Mutations in an antibody Fv directed at a bacterial archease domain

The target was a bacterial archease domain-containing protein, and the sequence used may represent one domain of it. The site comprised strand residues, a short stretch of loop and a helical surface, with acidic side chains set among nonpolar ones. All structures were computer models, and effects on binding were predicted from them rather than measured.

Target sequence: MSFFERVEHTADLAVVVRGGDLPVLFANAARALFQMMTESPAARDRTREIALESVDLESLLVDWLNELIYLHEVEGETYADFRVNALSPTTLTATVTGGATTRKLKTIKAATYHDLTITETEAGAEAHIVFDV

Starting Fv: VH: QVQLVQSGAEVKKPGASVKVSCKAFGYTFTRAYIHWVRQAPGQGLEWVGWIRPISGLTNYAQKFQGRVTMTRDTSISTAYMELSRLRSDDTAVYYCARMPPSIIAFDIWGQGTMVTVSS VL: DIQMTQSPSSVSASVGDRVTIACRASESYGNSFNWYQQRPGKAPQLLIYAISKLQSGVPSRFSGSGSGTDFTLTINSLQPEDFATYYCQQMDGLKATFGGGTKLEIK

Computed backbone of the complex, before any changes:
């Protein structure tokens, strides 16, 4: 099964993302975001450390994705490697690696809270995410 | 140009409170954290805490827990730090500083606000 | 809480000299380690972040290195404007701890 799939939505982009645990889910959500927005970067010569604290896990996931969207738009960067170094229900540290954006496929304005769910089971973690396009 | 501009110097008596403002220019105020740092005369830098402007979430150094309150007004891109029950060893220059979550460093600092506590 | 030991507390040097300032953290918190310069009467300014990345506008004579708990700032070929106080800083997520500072004075 793919780590993400698009689902039907009337006006925006909706996905389901999966991982073996929450750190993998957060990394896969970021990977899915960039696979939808751009082609792979030409080089992997730009690395960024990211630290966030949010009010809850859902807010943390939205903040994570929206920081990456912001960096993509403002710095012209595309990331291909995502390492979640530490994750709690309210805190995240991560290292992302990529390079200059080569070709943009889709503009994604933001990750939203609309119908946002994060579910953990013994089988793994799953999130339903709606992006504003 | 990106900058942080702070309110002017304050002279207070022991037991009073002080509220210092920090107005942001040249960037989207809600996209970065605001940290507060103080420096007593002739001394080093001491971290006070942070506020996240988009949510209002805060975190304070243990030393200041219970005496400091950080707030913001996003409509005027301004952060505030209020320190209560002042004592003479609170005399310091108080700085605000910006921290983008993708740099994890204080890349822009305000000019500082001198707070003097004396009877 | 993290403790930062910065040495030396002061150093006298001449224009053109190479200076090395050391900082040791009580625990390792990864790569979020920074250096600041503070000129007399001014706010601190960011020099180096993420151990070794130069902030925009910082001259290449400044360099940072280190790993784990041991970090250094090196200034090659000192210039008159480099006489200032330098602070190291460790970030633990969003929590900051500063070193005690190193005052660099002209000889």
């Amino acid at each position: 099964m793919s780590f993400f799939e698009r689902v039907e939505h009337t006006a925006d982009l909706a996905v389901v993302v999966r991982g073996g645990d929450l750190p993998v889910l957060f990394a896969n959500a970021a990977r899915a975001l960039f696979q939808m927005m751009t082609e792979s970067p030409a080089a992997r010569d730009r690395t960024r450390e990211i630290a966030l604290e949010s009010v809850d896990l859902e807010s943390l996931l939205v903040d994570w994705l929206n920081e990456l969207i912001y960096l993509h738009e403002v710095e012209g960067e595309t990331y291909a490697d995502f390492r979640v170094n530490a994750l709690s229900p309210t805190t995240l540290t991560a290292t992302v690696t990529g390079g200059a954006t080569t070709r943009k496929l889709k503009t994604i304005k933001a990750a939203t809270y609309h119908d946002l769910t994060i579910t953990e089971t013994e089988a793994g973690a799953e999130a339903h995410i709606v992006f504003d396009v | 140009q990106v900058q942080l501009v702070q309110s002017g110097a304050e002279v207070k008596k022991p037991g009073a409170s002080v509220k210092v403002s920090c107005k942001a220019f040249g960037y989207t105020f809600t996209r970065a954290y605001i940290h507060w740092v103080r420096q007593a005369p002739g001394q080093g830098l001491e971290w006070v805490g942070w506020i996240r402007p988009i949510s209002g979430l805060t975190n304070y150094a243990q030393k200041f827990q219970g005496r400091v309150t950080m707030t913001r007004d996003t409509s005027i891109s301004t952060a505030y730090m209020e320190l209560s029950r002042l004592r003479s060893d609170d005399t310091a220059v108080y700085y605000c500083a910006r921290m983008p979550p993708s740099i994890i460093a204080f890349d822009i600092w305000g000019q500082g606000t001198m707070v003097t506590v004396s009877s | 809480d993290i403790q930062m030991t910065q040495s030396p507390s002061s150093v006298s040097a001449s224009v053109g000299d190479r200076v090395t300032i050391a900082c040791r953290a009580s625990e390792s918190y990864g790569n979020s380690f920074n250096w600041y310069q503070q000129r007399p009467g001014k706010a601190p300014q960011l020099l180096i972040y993420a151990i070794s990345k130069l902030q925009s506008g910082v001259p290449s004579r400044f360099s940072g290195s280190g790993s784990g708990t041991d970090f250094t700032l090196t200034i090659n070929s000192l210039q008159p404007e480099d006489f200032a106080t330098y602070y190291c800083q460790q970030m633990d997520g969003l929590k900051a701890t500063f070193g005690g500072g190193t005052k660099l004075e002209i000889k």

Binder residues are labelled HC (heavy chain) or LC (light chain) and numbered sequentially along each chain. Initially, CDR-H3 lay against target strand residues E49 to L52 and reached helix residues E67 and L71. HC R31 and HC R52 formed salt bridges with target E67 and D63, respectively, and several binder side chains surrounded target E53. Each design was made from, and compared with, the best one so far, termed the template.

When introduced into the starting Fv, HC P101A was predicted to impair binding. In CDR-H3, alanine kept the proline's backbone hydrogen bond with target A51 and its contact with target L52, but no longer reached target E67. The ring's bulk or rigidity may have helped seat the loop. The template was unchanged.

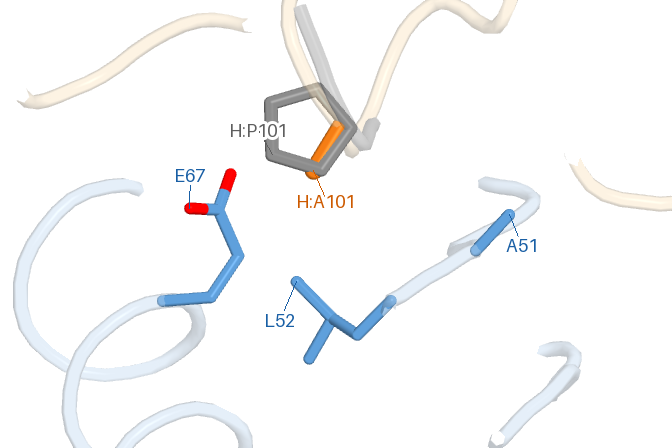
HC P101A beside target A51, L52 and E67, with the old side chain in gray, the new one in orange and target residues in blue. The close-ups each come from a single predicted structure, whose polar contacts are dashed; a bond that most other predictions lack is treated as absent in the text.

LC N31S yielded a binder expected to grip the target far less firmly, and it was discarded. The CDR-L1 asparagine had only grazed target E49, yet the mutant could not be placed reliably on the target. So marginal a contact did not explain the loss.

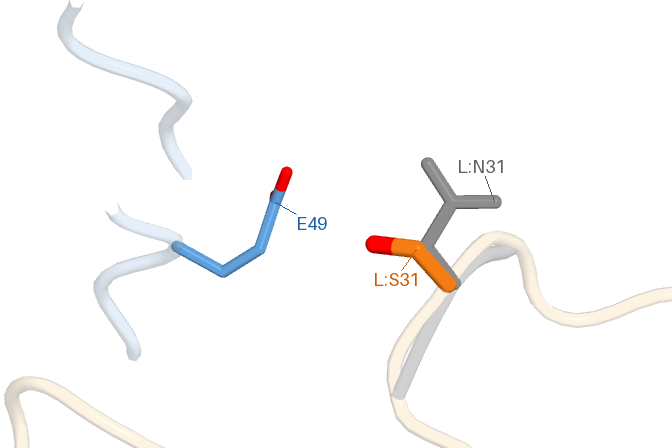
LC N31S, overlaid on the template's pose, near target E49.

The predicted effect of HC P101A with LC I51T and LC S52D was a reduction in binding. This time HC A101 preserved the proline's contacts, including target E67. Neither CDR-L2 position touched the target steadily before or after, but neighbouring LC K53 lost its hydrogen bond to the target T47 backbone. No single mutation could be blamed, and none was kept.

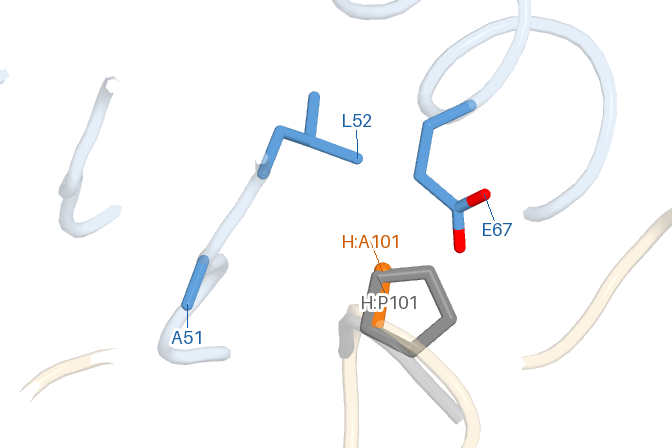
HC P101A with target A51, L52 and E67.

Introduced together, HC Y33L, R52I and S102I were predicted to impair binding severely. HC Y33 and R52 had hydrogen-bonded to the target E53 backbone, the arginine also engaging target S54 and D63, while HC S102 had rested against target L71. Aliphatic side chains cannot make those polar bonds, which may explain why no dependable binding mode emerged. The template was retained.

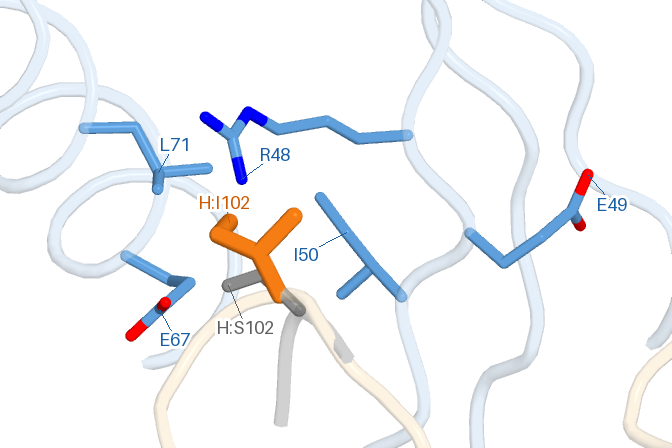
HC S102I, overlaid on the template's pose, with target R48, E49, I50, E67 and L71.

HC P101R with HC S102I gave a binder with a much weaker computed grip, and the pair was dropped. The original residues had contacted target A51, L52, E67 and L71, whereas the mutant's position was uncertain. Although arginine could in principle pair with target E67, two larger side chains may have crowded the space between strand and helix.

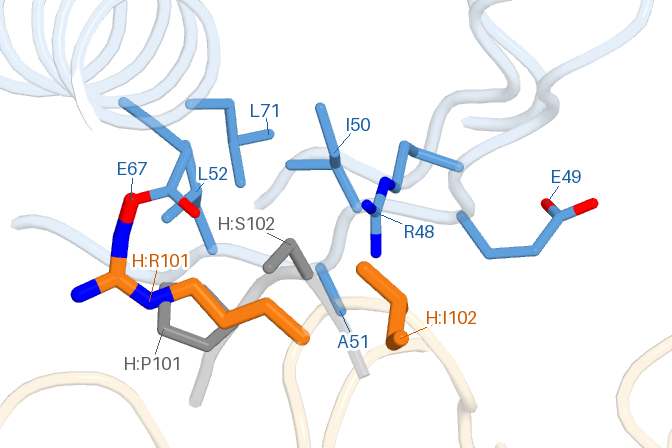
HC P101R and S102I with target R48 to L52, E67 and L71.

The modelled effect of HC P101G, HC I104P and LC N31S was a large reduction in binding, and the template stood. No credible complex was obtained. Glycine may have loosened CDR-H3, and proline replaced an isoleucine that had covered target E49, I50 and A51. However, LC N31S had caused a large loss alone, so the cost of the HC mutations was unknown.

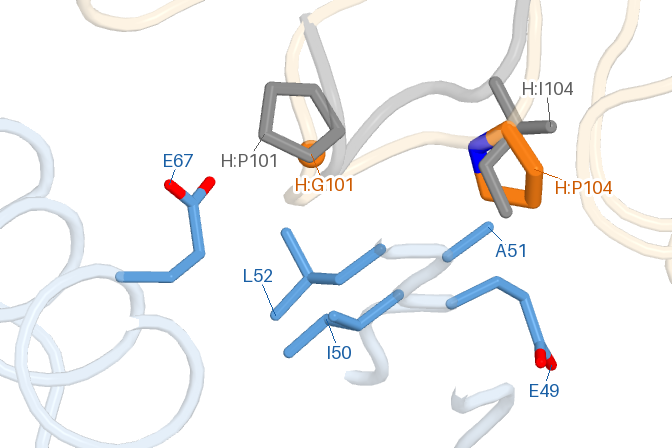
HC P101G and I104P with target E49 to L52 and E67.

When introduced together, HC W50K, S55N and P101A were predicted to improve binding. In CDR-H2, the tryptophan had merely lain against target E53, whereas lysine formed a salt bridge with it. HC N55 hydrogen-bonded to the same glutamate's backbone, where serine had made no steady contact. HC A101 kept only its backbone bond with target A51. Elsewhere, HC Y33 gained a bond to the target A51 backbone, HC L57 reached target V55, and HC R52 lost its bond to target S54. Since HC P101A alone had been unfavorable, the new polar contacts probably outweighed its cost. This design became the template.

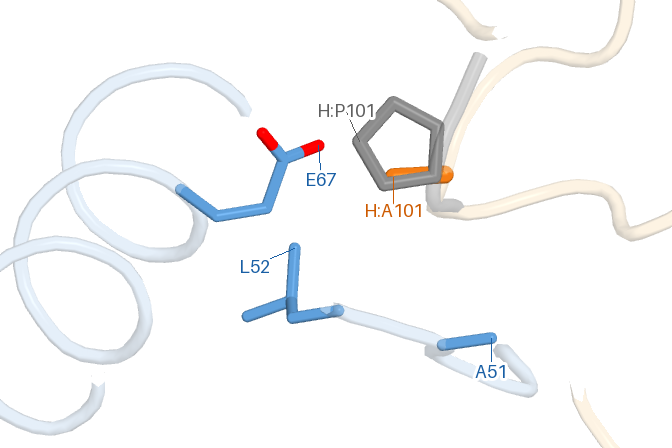
HC P101A alongside target A51, L52 and E67.

HC Y33N, LC N31S and LC S32K yielded a binder expected to hold the target far less firmly, and all were discarded. Its placement was unresolved. Asparagine was probably too short to reproduce the tyrosine's bonds to the backbone of target A51 and E53. Both LC residues had only brushed target E49, although LC N31S again offered an alternative cause.

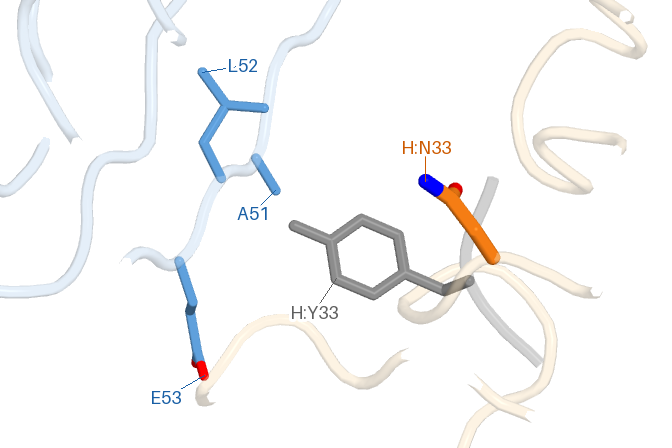
HC Y33N with target A51, L52 and E53.

The computed effect of HC R52Y, LC N31P and LC L94F was a reduction in binding. LC P31 settled against target E49, and LC F94 in CDR-L3 added target L52 and T91 to the leucine's contacts with A51 and E53. HC Y52 leaned on target E53 but lacked the arginine's hydrogen bond and its salt bridge to target D63. The extra packing apparently did not compensate, and the template was unchanged.

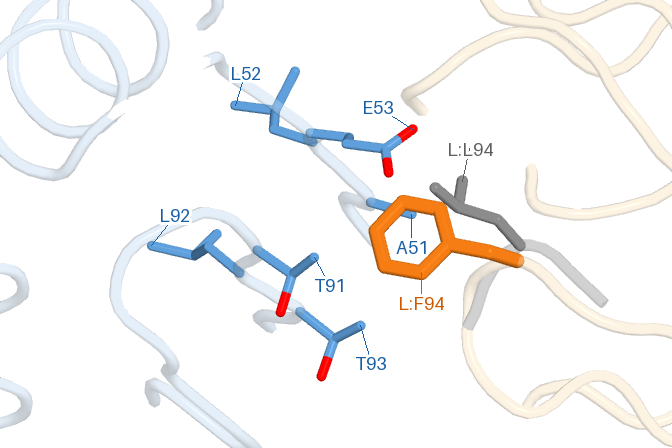
LC L94F with target A51 to E53 and T91 to T93.

On its own, HC I103M was predicted to improve binding. The CDR-H3 isoleucine had scarcely reached target E49, whereas the methionine made a backbone-to-backbone hydrogen bond with it. Removing the branch at the beta carbon may have let the main chain approach the target strand. The mutation was carried forward.

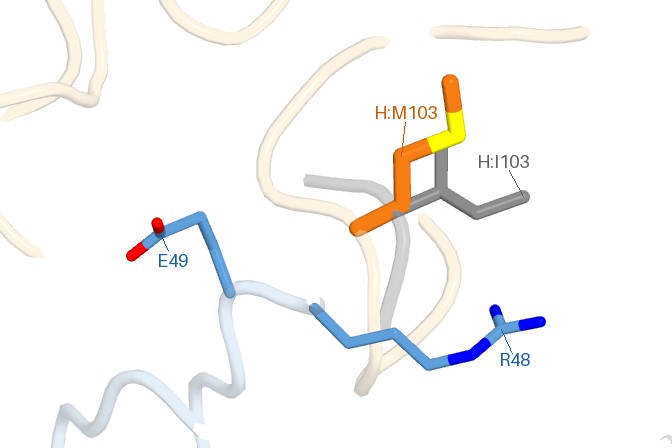
HC I103M with target R48 and E49.

HC P100R with HC A101V produced a binder expected to grip more firmly. Valine kept the backbone bond with target A51 and restored the packing against target L52 and E67 once supplied by proline. Neither residue at HC position 100 made steady contact, although arginine's charge may have suited the acidic site. The contacts pointed to valine, but the contributions were not separated. Both mutations entered the template.

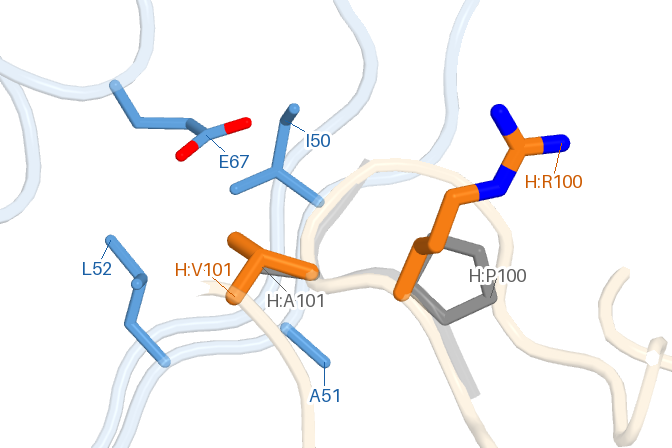
HC P100R and A101V with target I50, A51, L52 and E67.

The predicted effect of HC N55L, V101I and I104Y was a large reduction in binding, and they were not kept. The model gave no trustworthy placement. Leucine could not replace the asparagine's hydrogen bond to target E53, and the larger CDR-H3 residues may have overfilled the space against target E49, A51 and L52.

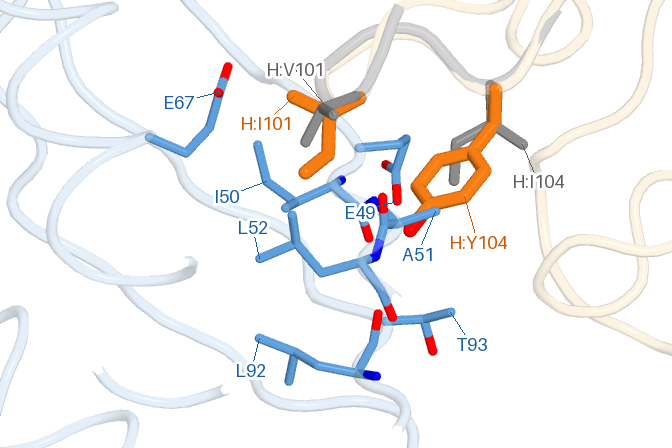
HC V101I and I104Y, overlaid on the template's pose, with target E49 to L52, E67, L92 and T93.

Introduced as a pair, HC R31L and V101A were predicted to impair binding greatly. The Fv adopted a different pose. In CDR-H1, leucine lost the salt bridge to target E67 and lay against target N66, I69, Y70 and A110, while HC A101 left the strand for target D63. Weakening two anchors at once may have allowed the shift. The template was retained.

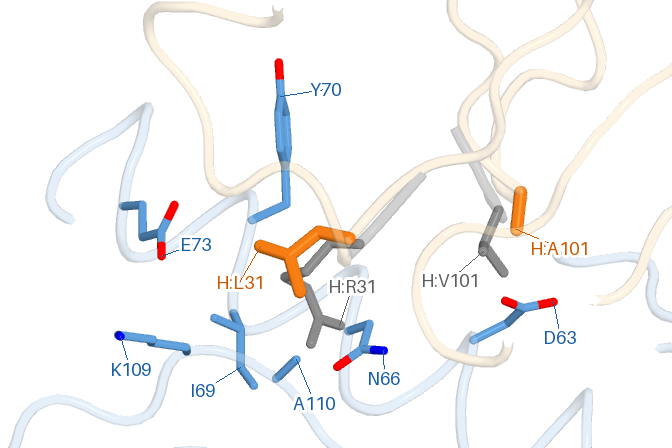
HC R31L and V101A, with the template overlaid on the variant's pose, near target D63, N66, I69, Y70 and A110.

HC R31M yielded a binder with a weaker modelled grip and was discarded. Methionine preserved the contact with target Y70 but not the salt bridge to target E67. This single mutation suggested that the positive charge contributed something that nonpolar packing could not replace.

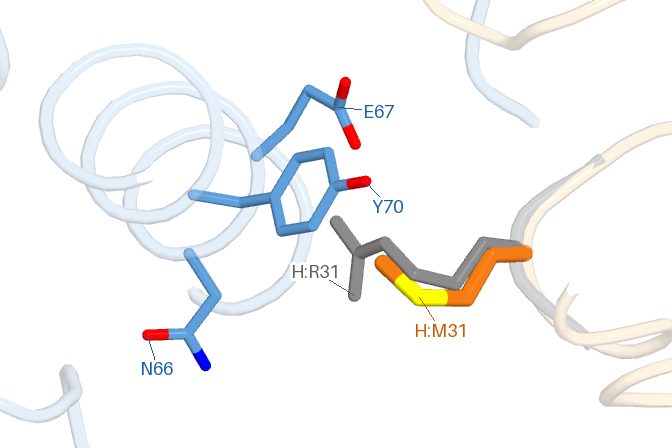
HC R31M with target N66, E67 and Y70.

The predicted effect of LC K53E was roughly neutral. The lysine's hydrogen bond to the target T47 backbone disappeared, and glutamate found no steady partner. That bond therefore seemed dispensable, although the template kept lysine.

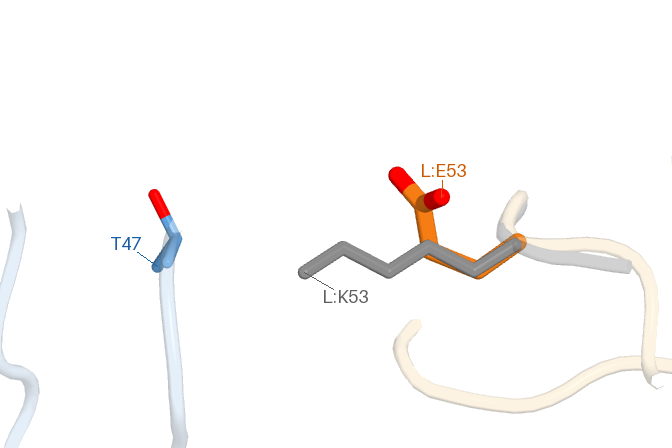
LC K53E with target T47.

When introduced together, HC V101H and S102I were predicted to impair binding severely. Histidine retained the contacts with target A51 and L52 but lost E67, while isoleucine touched target R48 as well as L71. Greater bulk again appeared to suit this part of CDR-H3 poorly, though neither mutation was tested alone. Neither was kept.

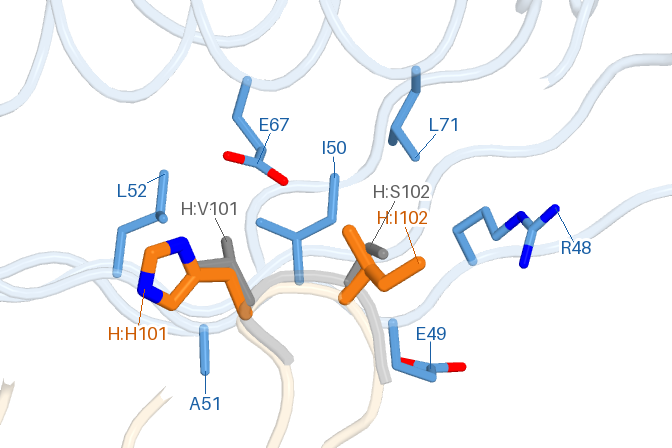
HC V101H and S102I with target R48 to L52, E67 and L71.

LC L94V gave a binder expected to grip about as firmly as the template, which stayed in place. Leucine had rested on target E53, whereas the shorter valine only skimmed target A51 and E53, suggesting that close packing here mattered little.

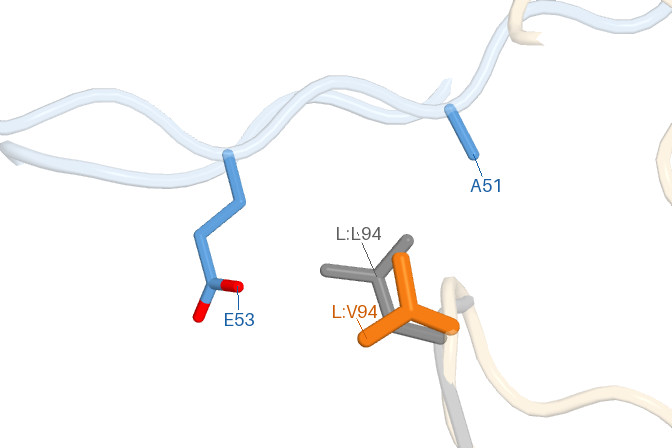
LC L94V with target A51 and E53.

The best design overall carried HC W50K, S55N, P100R, P101V and I103M, with the LC unchanged. It was predicted to bind far better than the starting Fv, and its interface was modelled with confidence.

Final Fv: VH: QVQLVQSGAEVKKPGASVKVSCKAFGYTFTRAYIHWVRQAPGQGLEWVGKIRPINGLTNYAQKFQGRVTMTRDTSISTAYMELSRLRSDDTAVYYCARMRVSMIAFDIWGQGTMVTVSS VL: DIQMTQSPSSVSASVGDRVTIACRASESYGNSFNWYQQRPGKAPQLLIYAISKLQSGVPSRFSGSGSGTDFTLTINSLQPEDFATYYCQQMDGLKATFGGGTKLEIK

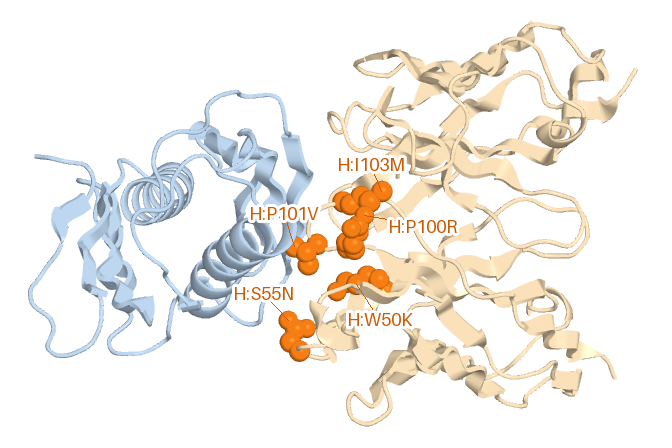
The final complex, with the target in pale blue, the binder in pale orange and side chains that differ from the start as orange spheres.

Overall, the predictions favored a binder that hydrogen-bonded to the target's strand backbone and met its acidic residues with positive charge. HC R31, K50 and R52 paired with target E67, E53 and D63, respectively. The main chain of HC V101 and M103 bonded to target A51 and E49, while the polar side chains of HC Y33 and N55 engaged the backbone around target E53. The preferred CDR-H3 had a compact nonpolar residue at 101, a small one at 102, an unbranched one at 103 and isoleucine at 104. LC positions 53 and 94 each tolerated a substitution. The predictions argued against LC N31S and against removing the charge of HC R31. Less certainly, because they were tested only in combination, they also disfavored replacing HC Y33 or R52 and adding bulk beyond valine and serine at HC positions 101 and 102.